# Shaping a minibinder against a mycobacterial YbjN domain protein

The surface this binder covers is mostly loops, rich in charged side chains, around a small hydrophobic patch that includes two helical leucines. It belongs to a YbjN domain-containing protein from Mycobacteriaceae, and the 85-residue minibinder meets it with two helices. All structures and binding effects described here are computed predictions, not measurements.

Target sequence: MKPAEVERFLEPTLTRAGLKLDEIQGDEIYGDRPAWAVYYRGHDSKLQVCWSARDGGIDFMLAPLDAPNEFGLLNRSKKWQFMLLLSAAHDDLTTPGLDADDNEVMSWLEALFKIHFEAARDALRSQAGTSDTP

Starting binder: LKEAEEVARLKALIVSKIVQYLELVMIIGTPDDGRKLQLIGKQIKKKVNDATTSAQLEAILKELGDKFRPFFPGNKEFERIHNAN

Modelled complex:
């Protein structure tokens, strides 16, 4: 899947969540293989939709507003965290296999975001509040 | 309660180990290994979210180690992360 296709599919859902397209990095290299990320800016946090040929799959990551736009696990600031690792929400979704078609993957991404985004954003905000104590 | 604090601690520990293992495979693994471990990590995280007791989370922590170790044969950094508390 290309980054523009993913952005187009997710745009209504991400817009309803208050996220605005910030940047598309369509020509990243990770482990000598292609990668891309699409970055969004919300009111109090940033979202990244990322993919790499090396690791496969599309993931969501969140970061504070002051985080630089850094690809996936290569984020040197360490401010970008996986949405699913931040979220304590429950879901009954089946993660698509490596051979899932694009429609399966897109539907899964939309469902995943709807279930987990607010819980992940709240967890990220809570971490920032803890860091600012005293 | 103390059990709730231990549950929260173990959940954070498991998440921390998942991230560290995914960073490690980025450095030393094959491309296919990264994909497989991301899928395994997601499944482990689902179990973590459903767990309510420290005993359940200790079993999940063991499963995490068992499922990830084959991707890091003889690797000292993997064992350091695995043994961290």
């Amino acid at each position: 899947m290309k980054p523009a296709e993913v952005e187009r599919f997710l745009e209504p859902t991400l817009t309803r969540a208050g996220l605005k397209l910030d940047e598309i990095q369509g020509d990243e290299i990770y482990g000598d293989r292609p990668a891309w990320a699409v970055y969004y800016r919300g009111h109090d946090s940033k979202l990244q939709v990322c993919w790499s040929a090396r690791d496969g799959g599309i993931d969501f990551m969140l970061a504070p507003l002051d985080a630089p736009n850094e690809f996936g696990l290569l984020n040197r600031s360490k401010k970008w965290q996986f949405m699913l690792l931040l979220s304590a929400a429950h879901d009954d979704l089946t993660t698509p296999g490596l051979d899932a078609d694009d429609n399966e993957v897109m539907s899964w991404l939309e469902a995943l975001f709807k279930i987990h985004f607010e819980a992940a954003r709240d967890a990220l905000r809570s971490q920032a509040g803890t860091s600012d104590t005293p | 309660l103390k059990e709730a604090e231990e549950v929260a601690r173990l959940k954070a520990l498991i998440v921390s180990k998942i991230v560290q293992y995914l960073e490690l495979v980025m450095i030393i693994g094959t491309p296919d290994d990264g994909r497989k471990l991301q899928l395994i990590g997601k499944q482990i995280k689902k179990k973590v979210n459903d767990a309510t007791t420290s005993a359940q989370l200790e079993a999940i922590l063991k499963e995490l180690g068992d499922k990830f170790r084959p991707f890091f044969p003889g690797n000292k950094e993997f064992e350091r992360i695995h043994n961290a508390n």

Each step mutates the parent sequence, meaning the best design so far. Mutated positions always belong to the binder.

## Step 1: R35->E

Q: Binder R35, on helix 2, rests against target G56 and L98. What does reversing its charge do?

A: Computed binding drops sharply, and the parent stays. The variant cannot be placed reliably on the target, but repulsion from the target's nearby D55 is a plausible cause.

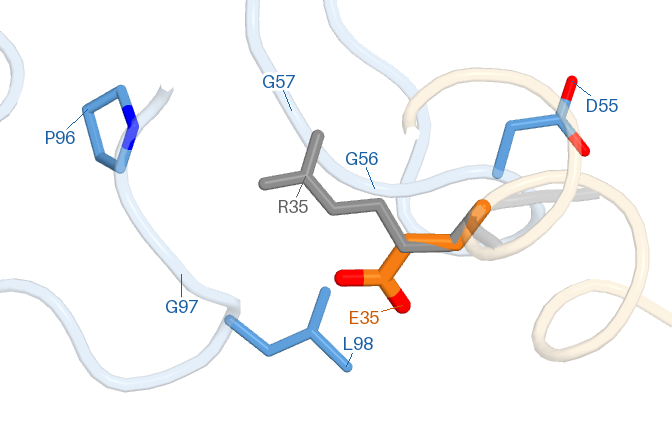
R35->E overlaid on the parent's pose near target D55, G56 and L98, with the old side chain gray, the new one orange and target residues blue. Dashes in these pictures mark polar contacts in a single prediction; the discussion ignores those that don't recur across predictions.

## Step 2: E23->D

Q: On helix 1, binder E23 only grazes target L73 and K78. How does a shorter acid fare?

A: It underperforms in silico and is dropped. The aspartate forms a salt bridge with target K78, so the contacts do not explain the loss.

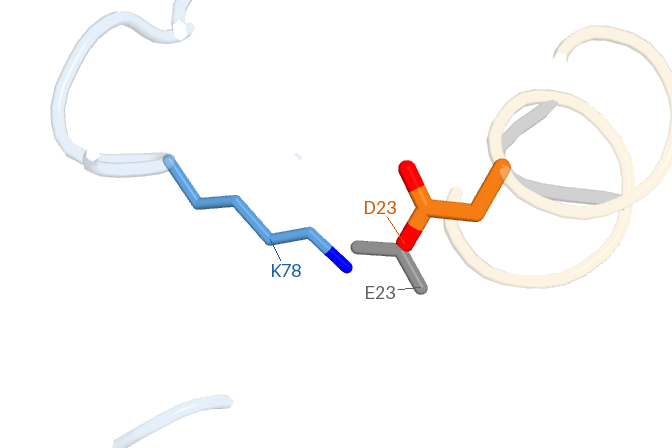
E23->D beside target K78, with the parent overlaid on the new pose.

## Step 3: K42->F

Q: Binder K42, on helix 2, forms a salt bridge with target D59 and touches target L84. What happens with an aromatic ring here?

A: The modelled interaction gets much stronger, and K42->F enters the parent sequence. The ring nestles against target F82, L84 and L85, and burying this hydrophobic patch probably outweighs the lost salt bridge. Nearby, binder Q38 loses its hydrogen bond to target D55 and gains contact with target F82.

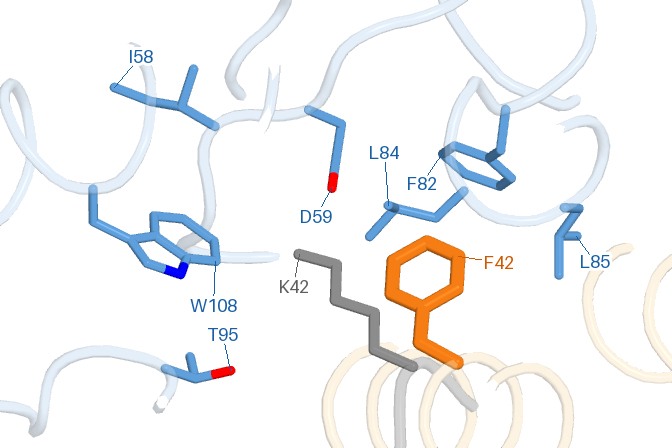
K42->F among target D59, F82, L84 and L85.

## Step 4: Q38->W/F42->L

Q: Binder Q38 now hydrogen-bonds to target D59 and touches target F82, while F42, a turn along the binder helix, covers the hydrophobic patch. What if they become tryptophan and leucine?

A: Computed binding falls steeply, so neither is kept. Tryptophan retains the hydrogen bond and reaches target F82 and L85, but leucine touches only target L84. Thinner coverage from position 42 may be responsible, though the two effects cannot be separated.

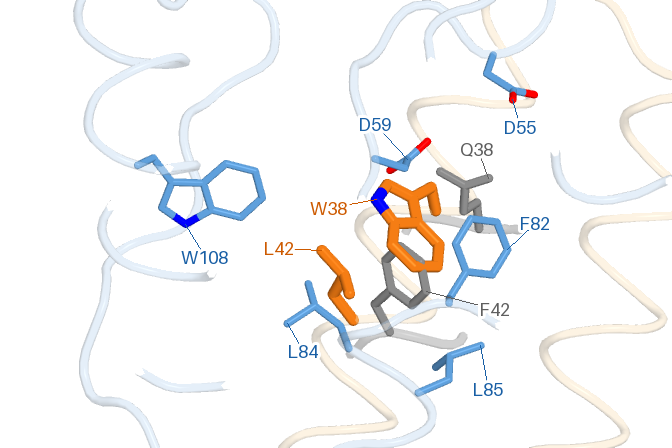
Q38->W/F42->L with target D59, F82, L84 and L85.

## Step 5: Q38->Y/K45->M

Q: Binder K45, on helix 2, lies against target L85 and hydrogen-bonds to the backbone of target S87. How does methionine do there, with tyrosine replacing binder Q38 beside target D59 and F82?

A: The pair underperforms badly in silico and is discarded. No dependable binding geometry emerges. Methionine cannot donate lysine's side-chain hydrogen bond, and tyrosine may be too bulky.

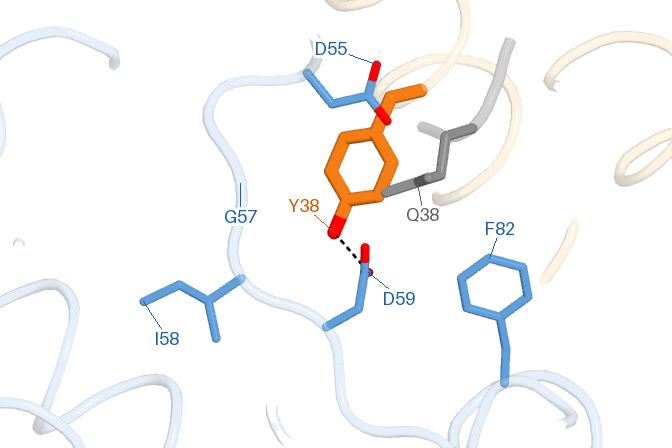
Q38->Y near target D55, D59 and F82.

## Step 6: R35->T/K45->W

Q: In this parent, binder R35 contacts target D55 and G56, and binder K45 still meets target L85 and S87. What comes of making both neutral?

A: The modelled interaction is far weaker, and the parent stands. The variant's placement is too uncertain to read contacts from, but losing two positive charges could be costly against an aspartate-rich surface.

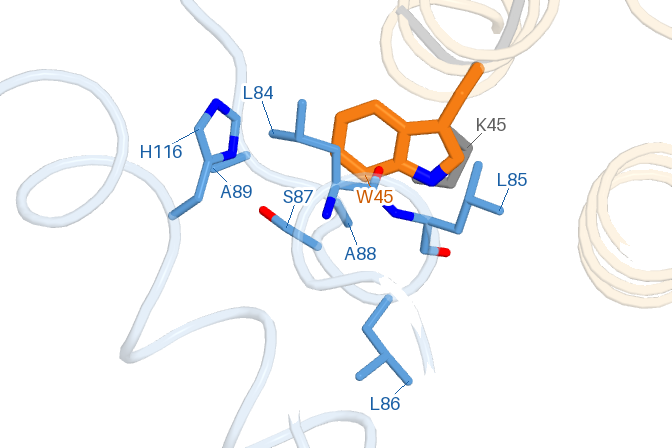
K45->W overlaid on the parent's pose near target L84, L85, S87 and A88.

## Step 7: I18->F/E23->D

Q: On binder helix 1, I18 touches target L85, and E23 lies along target L73 and L74. What follows from enlarging the first and shortening the second?

A: Computed binding goes down a long way, and both are dropped. Phenylalanine reaches target F82 as well as L85, while aspartate hardly meets its two leucines. The binder shifts, and its P31 and R35 lose contact with target R54 and D55, respectively. E23->D was already unfavorable alone in an earlier parent, and the larger ring may add to the cost.

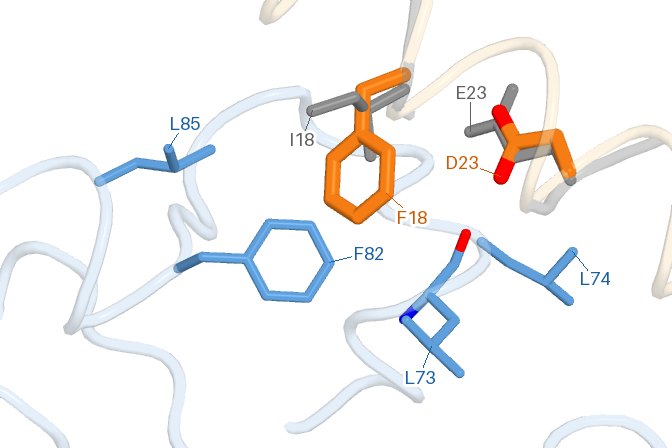
I18->F/E23->D with target L73, L74, F82 and L85, the parent overlaid on the new pose.

## Step 8: R35->E/Q38->Y

Q: Binder R35 sits against target D55 and G56, and binder Q38 against target D59 and F82. How do glutamate and tyrosine behave together?

A: They underperform by a wide margin in silico, leaving the parent unchanged. Tyrosine hydrogen-bonds to target Y30 and D55, but glutamate only brushes target D55 and L98. As in step 1, an acid at position 35 seems poorly matched to this loop.

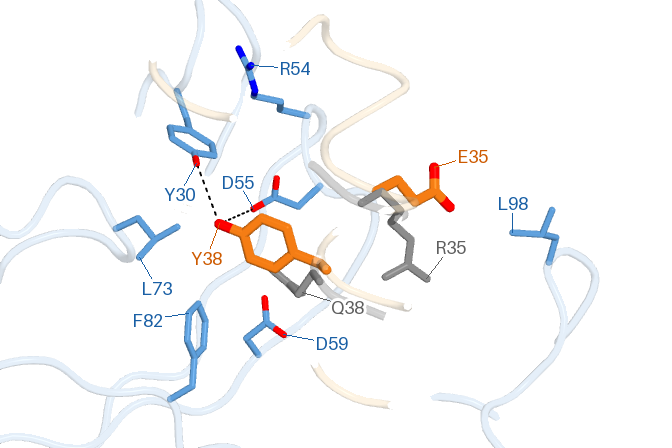
R35->E/Q38->Y with target Y30, D55, L73, F82 and L98.

## Step 9: Q38->K/D50->R

Q: Binder Q38 hydrogen-bonds to target D59, and binder D50, farther along helix 2, to target H90. What if both become positive?

A: Computed binding goes up, and both join the parent sequence. Lysine forms a salt bridge with target D59, hydrogen-bonds to the backbone of target G56 and still touches target F82. Arginine leans on target H90, next to the target's D91 and D92. Better charge matching is a likely reason, though neither mutation is tested alone.

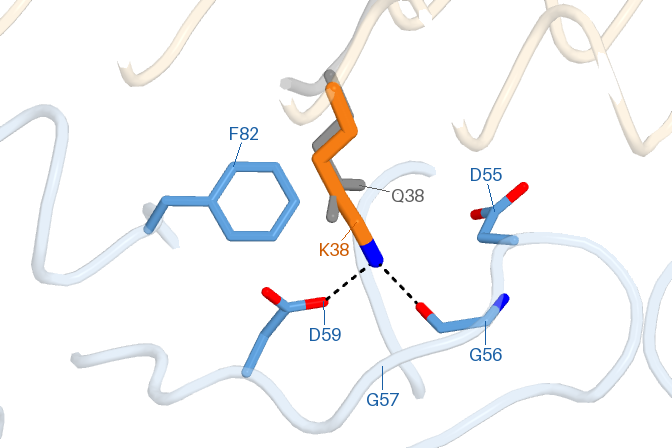
Q38->K with target D55, G56, D59 and F82.

## Step 10: K45->A/K46->G

Q: Binder K45 bonds to the backbone of target S87. Binder K46 pairs with target D91 and bonds to the backbone of target L93. What does trimming both do?

A: The modelled interaction weakens greatly, so the lysines stay. Alanine still touches target L85, but those polar links vanish, as does the bond from binder N49 to target A89. Their loss probably matters, and glycine may also loosen the helix.

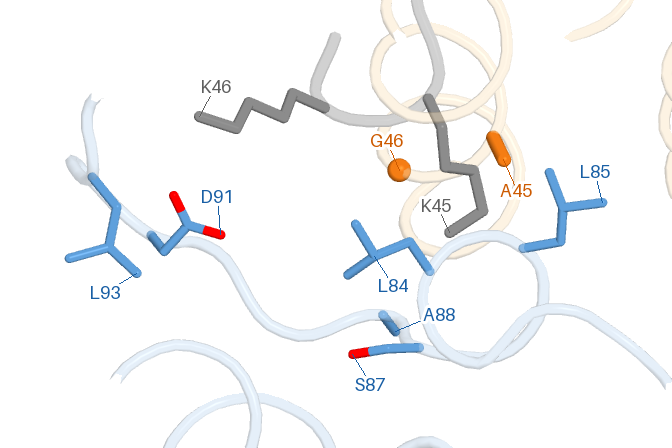
K45->A/K46->G with target L85, S87, D91 and L93.

## Step 11: M26->I

Q: Binder M26, on helix 1, contacts target Y30, R54 and L74, and its backbone hydrogen-bonds to that arginine. How does a branched side chain compare?

A: Computed binding is about level, and methionine is retained. Isoleucine keeps the backbone bond and settles against target L73 and L74, apparently an even trade.

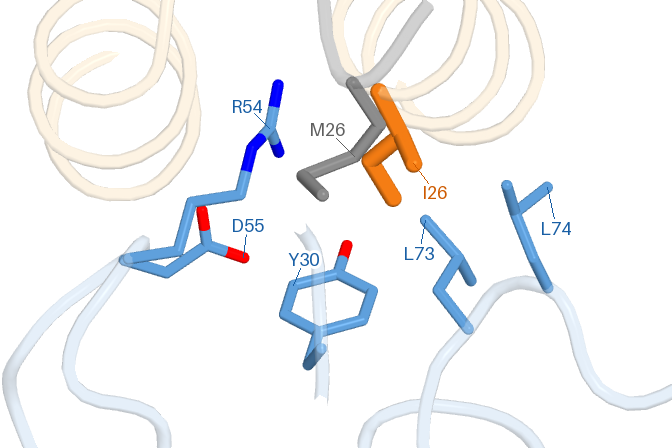
M26->I with target Y30, R54, L73 and L74.

## Step 12: P31->E/G34->K

Q: Early in helix 2, binder P31 rests on target R54, and binder G34 scarcely reaches target D55. What do charges do here?

A: Little changes in silico, and the parent carries on. Glutamate forms a salt bridge with target R33. Lysine touches target D55 but sits near the target's positive R54, which loses its bonds to the backbone of binder V25 and G29. Gains and losses seem to cancel.

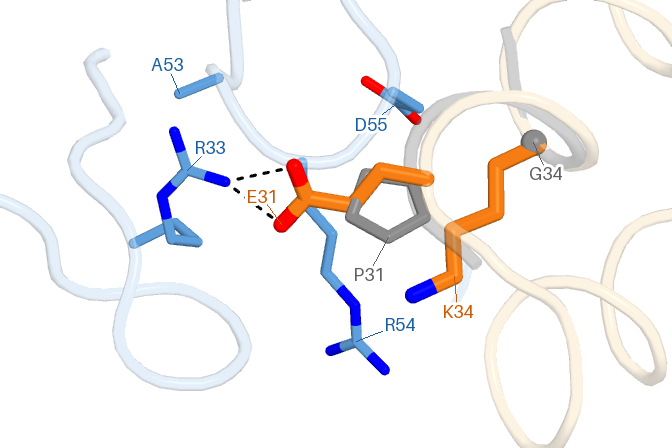
P31->E/G34->K with target R33, R54 and D55.

## Step 13: I18->Y/V25->Y

Q: Binder I18 touches target L85, while binder V25 offers a backbone hydrogen bond to target R54. What is the effect of two tyrosines on helix 1?

A: Computed binding plunges, and neither is adopted. Both positions keep their contacts, but binder F42 loses touch with target F82 and L85. A ring at position 18 may disturb the fit around the patch, which would also agree with step 7.

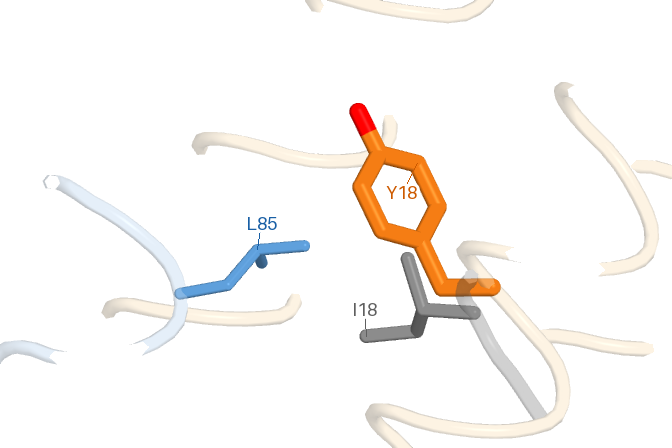
I18->Y beside target L85.

## Step 14: R9->K/M26->Y

Q: Binder R9, on helix 1, has no lasting target contact, while binder M26 meets target Y30, R54 and L74. How do lysine and tyrosine fare?

A: The modelled interaction holds roughly steady, so the parent remains. Lysine stays off the interface. Tyrosine adds a hydrogen bond to the backbone of target G31 without evident benefit, suggesting that position 26 accepts several sizeable, mostly nonpolar shapes.

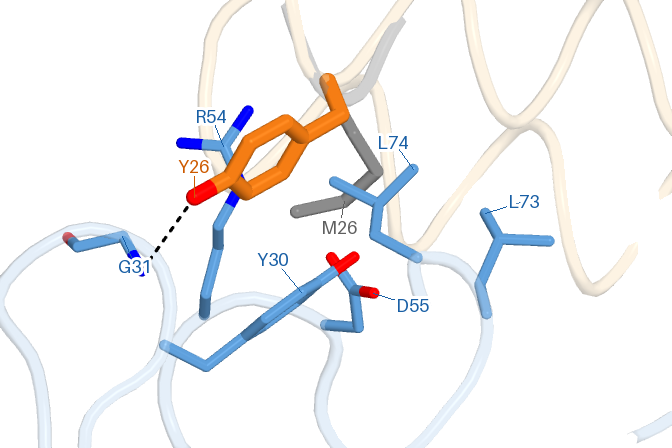
M26->Y with target Y30, G31, R54 and L74.

## Step 15: R50->Y

Q: Binder R50 lies against target H90. What happens when tyrosine takes its place?

A: The two are about even in silico, and arginine stays. Tyrosine contacts the same histidine, so a positive charge seems optional here. This hints that the gain in step 9 comes from binder K38 or from removing the acid at position 50.

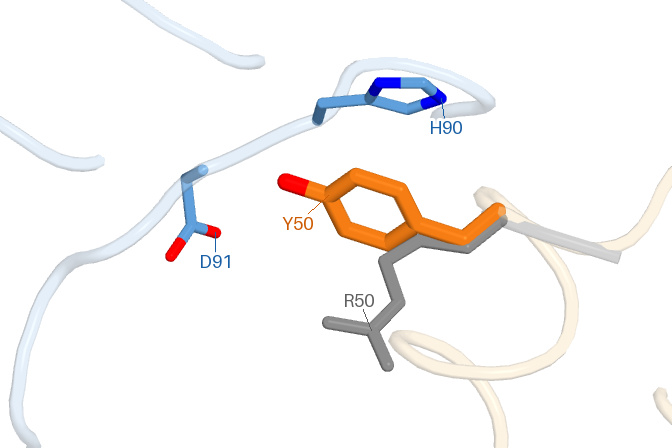
R50->Y with target H90 and D91.

## Step 16: K45->H/N49->M

Q: Binder K45 and N49 both hydrogen-bond to the backbone of target S87. The asparagine also bonds to the backbone of target A89 and touches target A88. What do histidine and methionine make of this loop?

A: Computed binding is much lower, and the pair is set aside. Histidine bonds instead to the backbone of target L84 and L85, methionine keeps only the contact with target A88, and binder K46 loses its bond to target L93. The likely cost is the broken hydrogen-bond network along the loop.

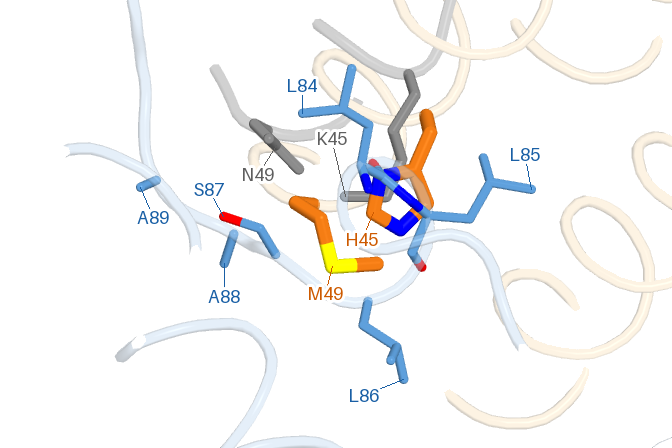
K45->H/N49->M with target L84, L85, S87, A88 and A89.

## Step 17: K2->T/G34->I

Q: Binder K2, in the N-terminal loop, makes no persistent target contact, and binder G34 only skims target D55. What do threonine and isoleucine bring?

A: The variant outperforms the parent in silico, and both mutations are kept. Threonine remains off the interface, while isoleucine rests against target D55. Binder K38 gains a salt bridge to that aspartate, though this also appears in variants that do not improve. Isoleucine may fill space and steady the helix without putting a like charge near target R54, as lysine does, but its effect is not isolated.

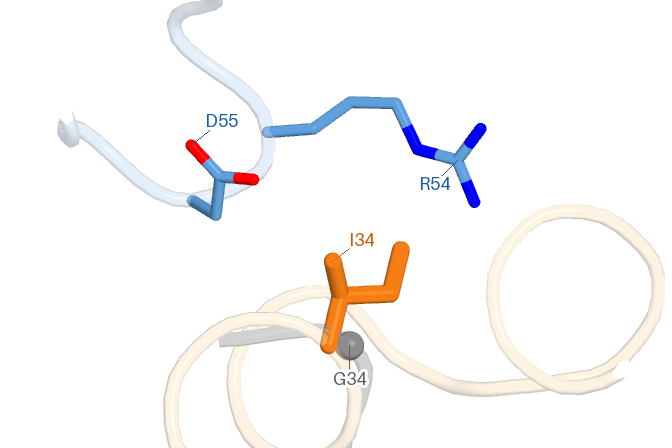
G34->I with target R54 and D55.

## The resulting design

The best design carries K2->T/G34->I/Q38->K/K42->F/D50->R. Its computed binding is far stronger than the starting binder's, and its interface is predicted with confidence.

Final binder: LTEAEEVARLKALIVSKIVQYLELVMIIGTPDDIRKLKLIGFQIKKKVNRATTSAQLEAILKELGDKFRPFFPGNKEFERIHNAN

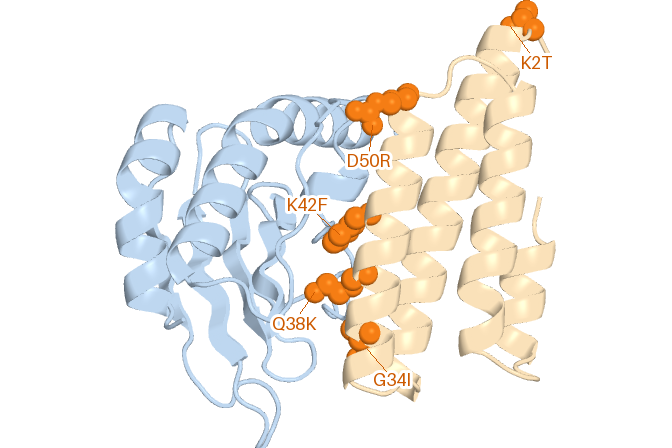
The whole final complex, with the target pale blue, the binder pale orange and side chains that differ from the start as orange spheres.

## What this target wants from a binder

The predictions favor an interface carried mainly by binder helix 2, with phenylalanine at position 42 covering target F82, L84 and L85. Around it they favor positive side chains: binder R35 beside target D55, binder K38 pairing with target D55 and D59, and binder K46 with target D91. Binder K45, K46 and N49 supply hydrogen bonds to the target's loop backbone between S87 and L93.

On helix 1, the modelled preference is for isoleucine at 18 and glutamate at 23. Elsewhere on the binder there is more freedom: position 26 accepts methionine, isoleucine or tyrosine, position 50 takes arginine or tyrosine, and position 34 has room for isoleucine.

The predictions argue against an acid at binder position 35 or a shorter one at 23. On the evidence of paired mutations only, they also disfavor aromatic rings at 18 and 38, leucine at 42, and replacements at 45, 46 and 49 that give up hydrogen bonds to the target's loop.